Biochemist: The target is a FeoA family protein from Thermodesulfobacteriota.

Target sequence: MKRMSLADLQRGKKYLITGYRETVSGYGDKLFKMGFVEGTPVQLAPVALKDPVVVEVRGSRIALRKNEAQLVYVKEVSDA

Starting binder: GPVLEARLESAGDTFTVYYRFRSSSGIRDRTLTARGKNVRLLRAEQLEDDIVAFTFFRESDGEVFRITQLDLPANQ

Predicted complex (target, then binder):
């Protein structure tokens, strides 16, 4: 029932950013600046544990707290 | 901008950075835990009010790597 988020990434799988939950003013701008733009590829970083979630996006490693990661929505994609 | 304090502790194949910074909402104490053995903290730098970047050295393979932590205000 819940939309899949950055908090749900599985190691070794690839995802696309599909959006993020509306939050307090300015959060969307910061997420956008860090590369969390709809359609952008994202995957779990090798250094990641469960909290924080560390993702690779646009060549950067970005750490988000689990409750922050739940704000960024994704969908799983196939390699083909 | 300046991070007030930062230190790294290791536990097995993981490490934790404990850091303190000043934001518009006050002084924040936060942690970052990640996978890595024999990792050293080279630099902790505040990029924006709620964004802190860390530079690490991993002794096992000599890699210098960076993690940028989003420290958004409480969202709940």
């Amino acid at each position: 029932m819940k939309r899949m988020s950055l908090a749900d990434l599985q190691r070794g799988k690839k995802y696309l950013i599909t959006g993020y939950r509306e939050t307090v003013s300015g959060y969307g701008d910061k997420l956008f600046k860090m590369g969390f733009v709809e359609g952008t590829p994202v995957q779990l970083a090798p250094v990641a544990l469960k909290d924080p979630v560390v993702v690779e996006v646009r060549g950067s490693r970005i750490a988000l707290r689990k409750n922050e990661a739940q704000l960024v929505y994704v969908k799983e994609v196939s390699d083909a | 901008g300046p991070v007030l304090e930062a230190r790294l502790e290791s536990a097995g194949d993981t490490f934790t950075v404990y850091y303190r910074f000043r934001s518009s909402s006050g002084i924040r104490d936060r942690t970052l835990t990640a996978r890595g053995k024999n990792v050293r903290l080279l630099r902790a730098e505040q990029l924006e009010d709620d964004i802190v970047a860390f530079t690490f050295f991993r002794e096992s393979d000599g890699e210098v790597f960076r993690i940028t932590q989003l420290d958004l205000p409480a969202n709940q």

Structural biologist: All the structures and binding effects here are computed, not measured in a laboratory.

Biochemist: The first design mutates the binder with P2→E. What does that proline touch?

Structural biologist: It sits in a loop with no steady target contact. Predicted binding is about the same. Glutamate finds no partner either, so the starting binder remains the working design.

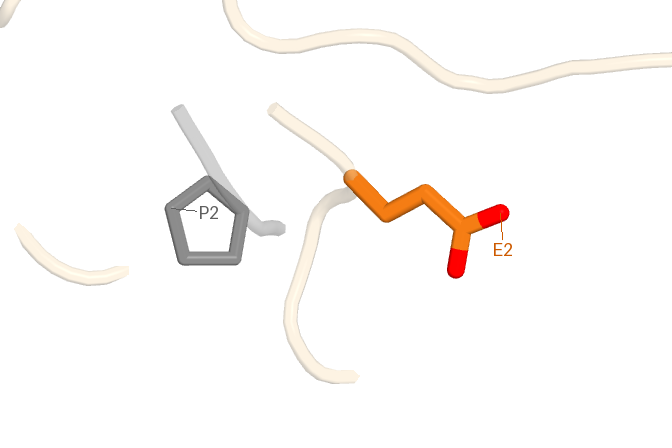
P2→E, with no target residue near enough to draw; close-ups show the old side chain in gray, the new in orange and target residues in blue. Here and below, any dashes link polar atoms that lie close in one sampled model; the description keeps to bonds found in a majority of the models.

Biochemist: What about E48→D/L70→Y?

Structural biologist: Both are strand positions. E48 forms a salt bridge with target K30, while L70 lies against target M34, I62 and L64 and shares backbone hydrogen bonding with A63. The pair is predicted to bind more weakly. The shorter aspartate loses the bridge, and tyrosine keeps the backbone pairing but trades target I62 for Y27 and K30. Either mutation could be responsible.

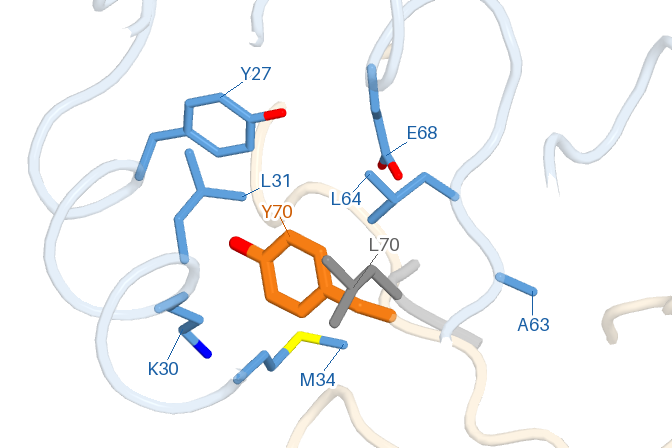
L70→Y with target Y27, K30, M34 and L64.

Biochemist: And L72→H?

Structural biologist: This loop leucine rests on target Y27 and E68, and its backbone hydrogen-bonds to E68. Predicted binding hardly moves. Histidine keeps the hydrogen bond and the contact with target Y27, so leucine's particular shape seems dispensable.

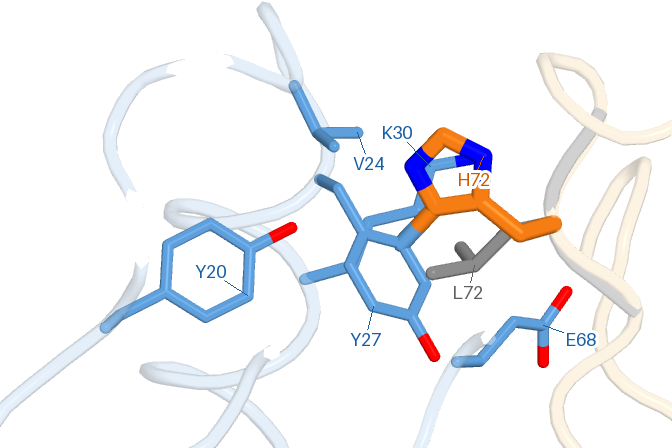
L72→H with target V24, Y27 and E68.

Biochemist: How does R35→W/I67→Y fare?

Structural biologist: R35 pairs its strand backbone with target V47 and leans on V47 and L49, though its charge lies near target R11. I67, on another strand, grazes target V47, V54, R61 and A63. This design is predicted to bind far more weakly, with no reliable placement on the target. Two large rings may crowd the interface, but I can't separate their effects.

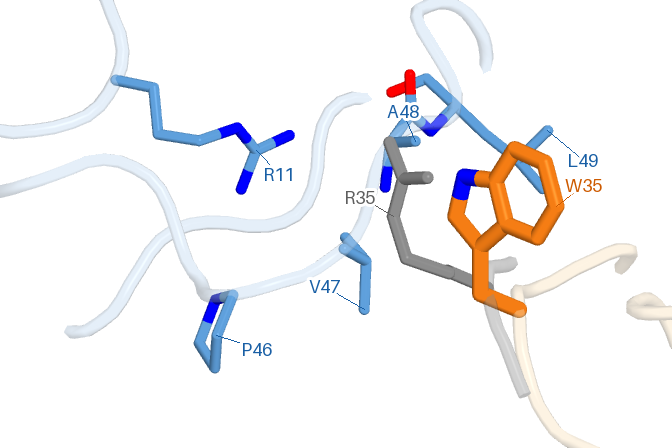
R35→W with target R11, V47 and L49.

Biochemist: What happens with T68→Y?

Structural biologist: T68 contacts target M34 and I62, and its backbone hydrogen-bonds to R61 and A63 like a neighboring strand in a sheet. The prediction is essentially unchanged. Tyrosine keeps all of that and reaches target S60 too, so the backbone pairing may matter more than side-chain size.

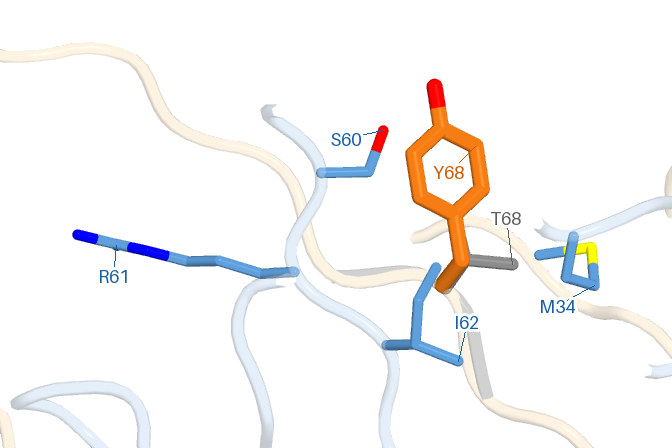
T68→Y with target M34, S60 and I62.

Biochemist: And L32→F/L70→Y?

Structural biologist: The strand residue L32 sits against target P52, and L70 against target M34, I62 and L64. Together the mutations are predicted to weaken binding. Phenylalanine adds target V54 and A63, but tyrosine loses L64, and binder E48 loses its salt bridge. Both designs containing Y70 fall behind, which casts suspicion on it without isolating it.

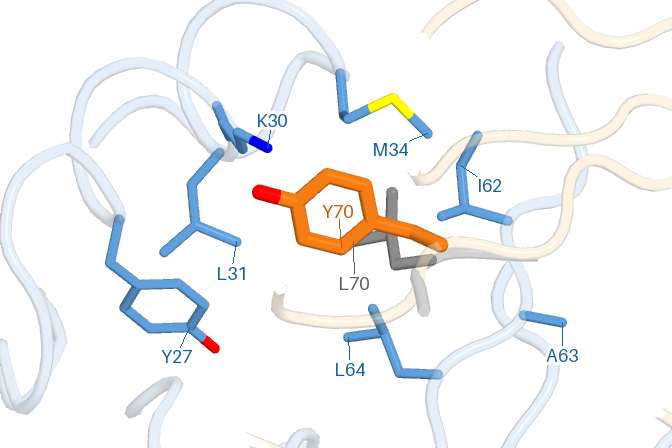
L70→Y with target M34, I62, A63 and L64.

Biochemist: What does R58→V do?

Structural biologist: R58 is on a strand and has no lasting contact with the target. The mutant is predicted to bind much more weakly, and its position is uncertain. The contacts don't explain this; perhaps the arginine supports the binder's own fold.

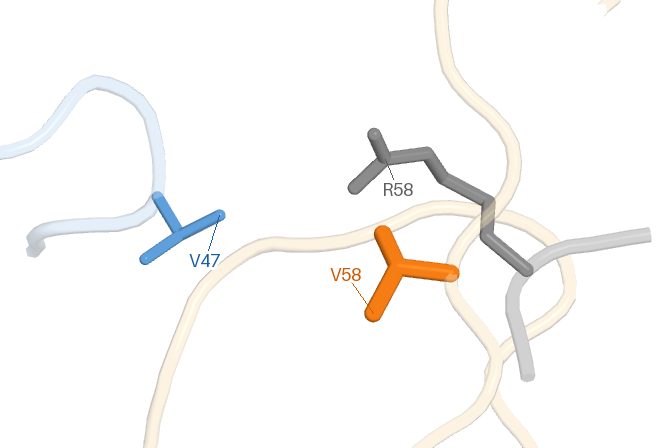
R58→V laid onto the earlier design's pose, with target V47.

Biochemist: How about I51→T?

Structural biologist: This strand isoleucine only brushes target M34. With threonine, the binder is predicted to bind more tightly, and it becomes the working design. T51 lightly touches target K30. Binder E48 and D50 lose their salt bridges to that lysine, but the backbone of binder D49 now hydrogen-bonds to it, and binder R35 bonds to the backbone of target P46 and A48. A smaller, polar residue may let this region settle differently.

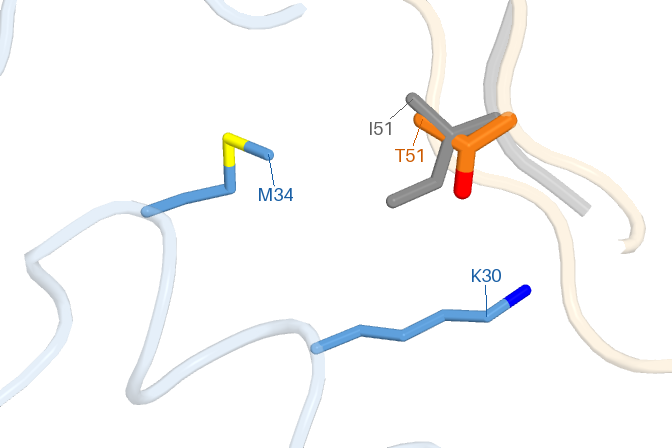
I51→T with target K30 and M34.

Biochemist: And its neighbor, with D50→N?

Structural biologist: In the working design, this loop aspartate only skims target K30. Predicted binding stays level. Asparagine skims it too, so the charge seems to add little. Binder R35 loses its two new hydrogen bonds without evident cost.

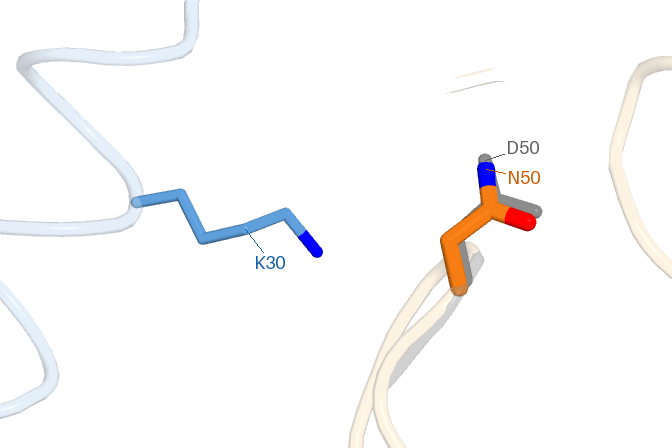
D50→N with target K30.

Biochemist: What comes of I67→A?

Structural biologist: I67 makes those glancing contacts with target V47, V54, R61 and A63. Predicted binding becomes far weaker, and no trustworthy arrangement of the complex emerges. Isoleucine may fill a space or steady the pairing strand. A need for a close fit would also be consistent with the design containing Y67.

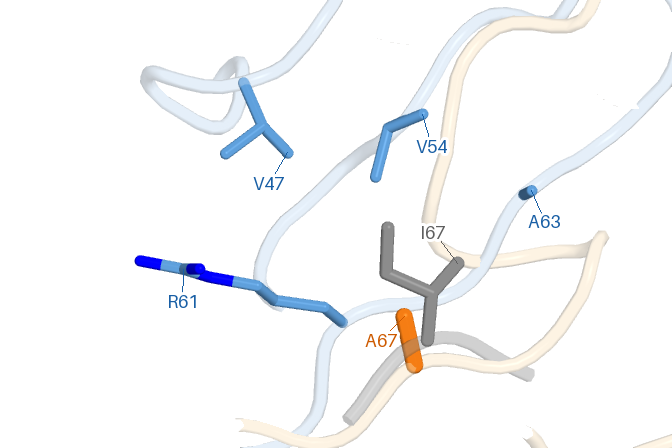
I67→A laid onto the earlier design's pose, with target V47, V54, R61 and A63.

Biochemist: What about L72→S?

Structural biologist: The leucine still lies on target Y27 and E68, with its backbone bond to E68. The serine version is predicted to bind more tightly and takes over as the working design. Serine touches both residues but gives up that bond. Elsewhere, binder Y19 and the T31 backbone gain hydrogen bonds to target R65, and binder Q69 gains one to the target A63 backbone. Since histidine made no difference, small size seems a likelier explanation than polarity alone.

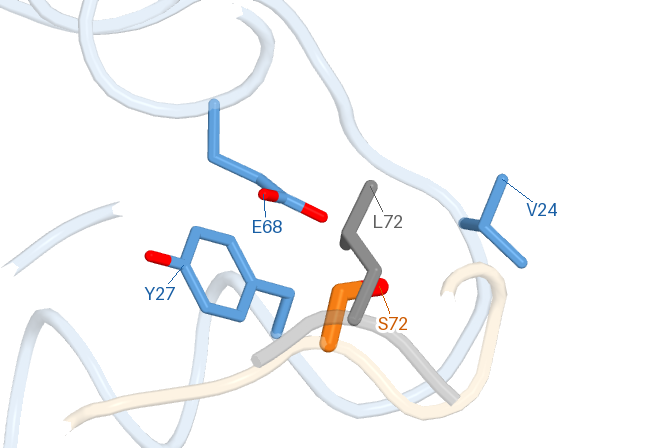
L72→S with target V24, Y27 and E68.

Biochemist: And T14→L?

Structural biologist: T14, on a strand, rests against target L49. The mutant is predicted to bind more weakly. Leucine touches the same residue, so the contacts offer no explanation, and a more hydrophobic partner is evidently no guarantee of improvement.

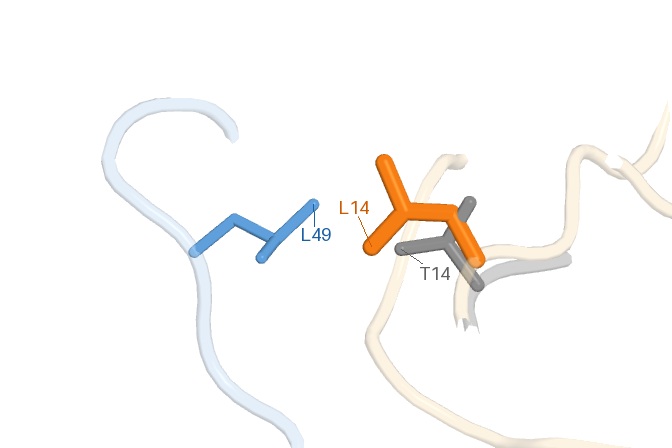
T14→L with target L49.

Biochemist: How does D50→F/T68→K turn out?

Structural biologist: D50 grazes target K30, and T68 at this stage contributes just its backbone pairing with target R61 and A63. Tighter binding is predicted, so both mutations enter the working design. Lysine keeps the pairing and lies across target M34 and I62, plausibly using the hydrocarbon part of its side chain. Phenylalanine only grazes target K30. Binder E48 regains its salt bridge and N75 meets target R65, while binder Y19 and Q69 lose their hydrogen bonds. Neither mutation can take the credit alone.

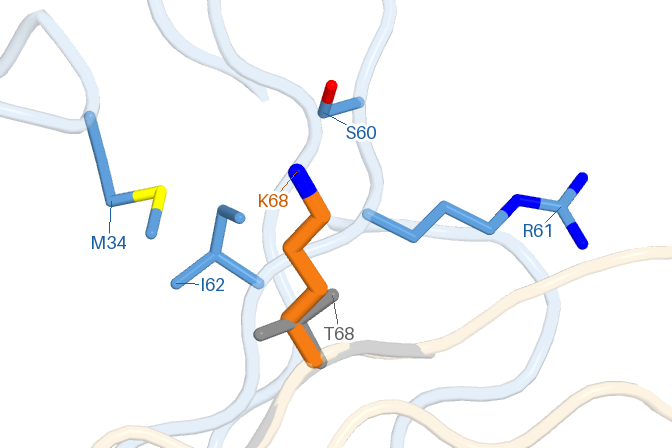
T68→K with target M34, R61 and I62.

Biochemist: What about T14→N/R30→S?

Structural biologist: T14 touches target L49, and the binder's strand residue R30 puts a positive charge near target R65. There is no clear change in predicted binding. Asparagine keeps the contact and serine hydrogen-bonds to target R65, but binder T33 and R35 lose touch with target L49. Gains and losses may cancel.

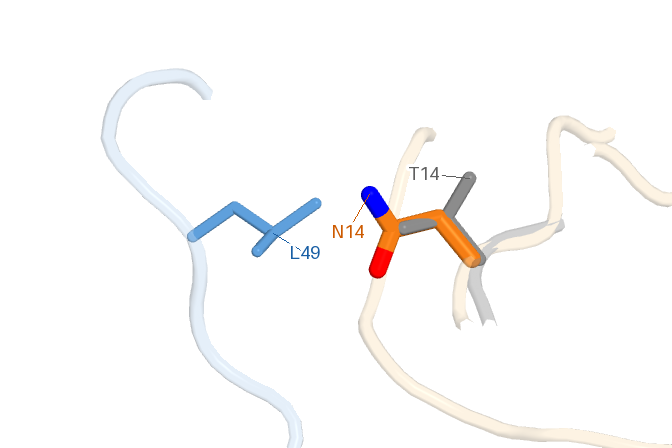
T14→N with target L49.

Biochemist: And L32→V?

Structural biologist: L32 sits against target P52. The two versions are predicted to bind about equally. The shorter valine only just reaches target P52 and R65, while binder Q69 recovers its bond to target A63. Close packing here seems optional.

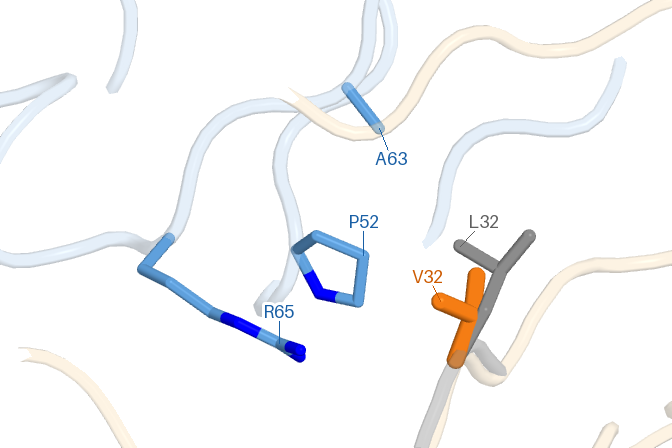
L32→V with target P52, A63 and R65.

Biochemist: What does Q76→D do?

Structural biologist: The terminal glutamine makes slight contact with target R65. Predicted binding is much the same. Aspartate finds no steady partner, perhaps because a chain end is too mobile to hold a salt bridge.

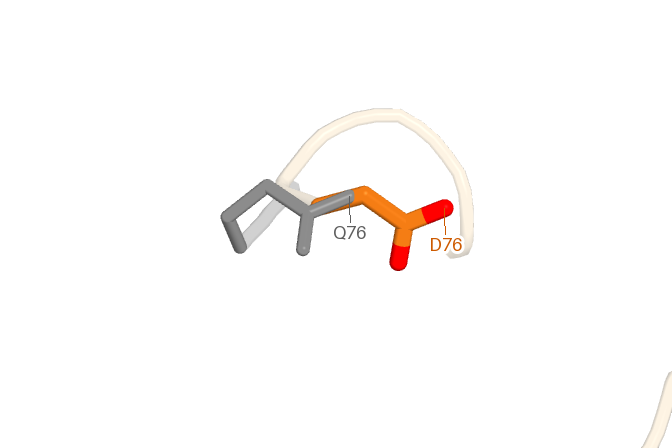
Q76→D, with no target residue near enough to draw.

Biochemist: And putting leucine back, with S72→L?

Structural biologist: S72 now rests on target Y27. The reversal is predicted to bind more weakly. Leucine touches target V24, Y27 and E68 and restores the backbone bond, but binder L70 loses both its packing and its hydrogen bond with target Y27. Binder D71 also ends up near the like-charged target E68. The larger side chain may gain contacts at its neighbors' expense.

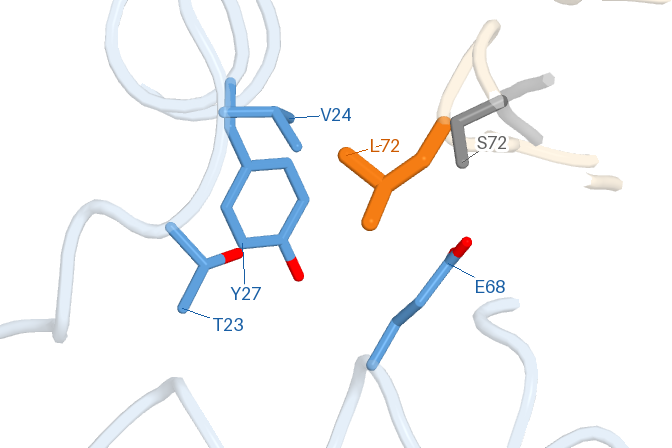
S72→L with target V24, Y27 and E68.

Biochemist: How about T33→W?

Structural biologist: This strand threonine touches target L49. The mutation leaves predicted binding about where it was. Tryptophan meets the same leucine, so there appears to be room for bulk but no reward for it.

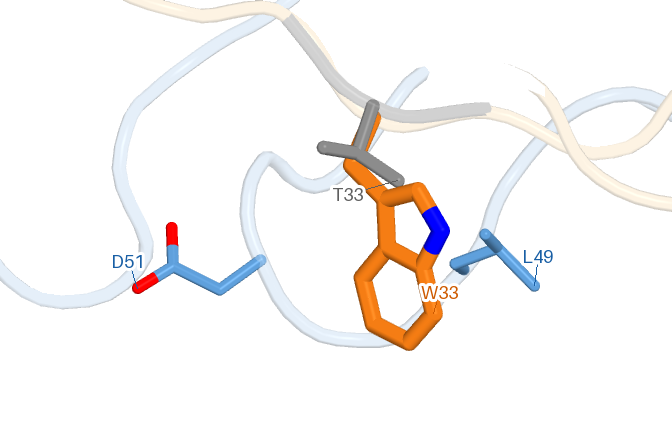
T33→W with target L49 and D51.

Biochemist: And R30→H/D71→N?

Structural biologist: Both binder residues lie near target R65: R30 brings a like charge, while the loop residue D71 packs against it and forms a salt bridge. The predicted result is a tie. Histidine just grazes that arginine, and asparagine loses the bridge, brushing target Y27 and K30 instead. Relieving a repulsion may offset losing an attraction.

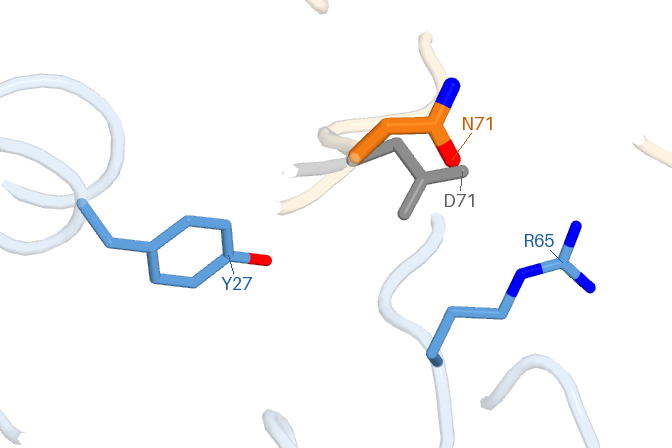
D71→N with target Y27 and R65.

Biochemist: Which design is best overall?

Structural biologist: The one carrying D50→F/I51→T/T68→K/L72→S. It is predicted to bind far more tightly than the starting binder, with a confidently modelled interface.

Final binder: GPVLEARLESAGDTFTVYYRFRSSSGIRDRTLTARGKNVRLLRAEQLEDFTVAFTFFRESDGEVFRIKQLDSPANQ

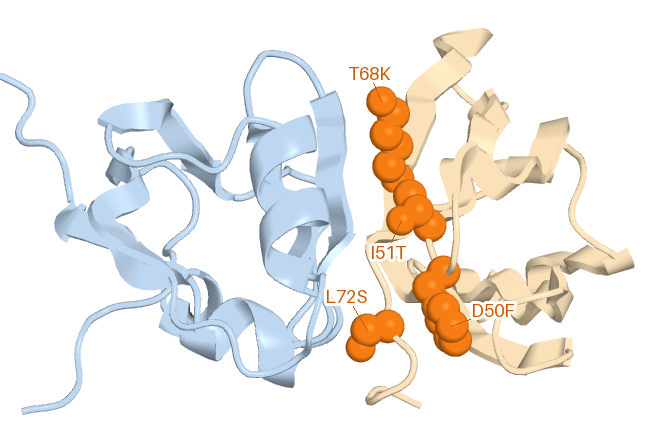
The final complex, with the target in pale blue, the binder in pale orange and the side chains that differ from the start as orange spheres.

Biochemist: So what does this target want from a binder?

Structural biologist: The predictions favor a strand that pairs its backbone with target R61 and A63 through binder positions 68 and 70, with side chains covering target M34 and I62. Position 68 accepts several kinds, with lysine in the best design. Leucine is the safer choice at 70, and a small residue such as serine suits 72, beside target Y27.

Around target K30, the favored arrangement is polar: binder E48 forms a salt bridge, also reaching target K33, while T51 and the D49 backbone supply hydrogen bonds. The neighboring F50 is favored only as tested, together with K68. Another binder strand, from 31 to 35, runs past target R65, P52, L49 and V47, and extra bulk there brings no predicted gain.

The predictions also favor keeping binder I67 and R58, despite how little they touch the target. They argue against leucine at 14 or 72, and against the combinations that put tyrosine at 70 or pair W35 with Y67.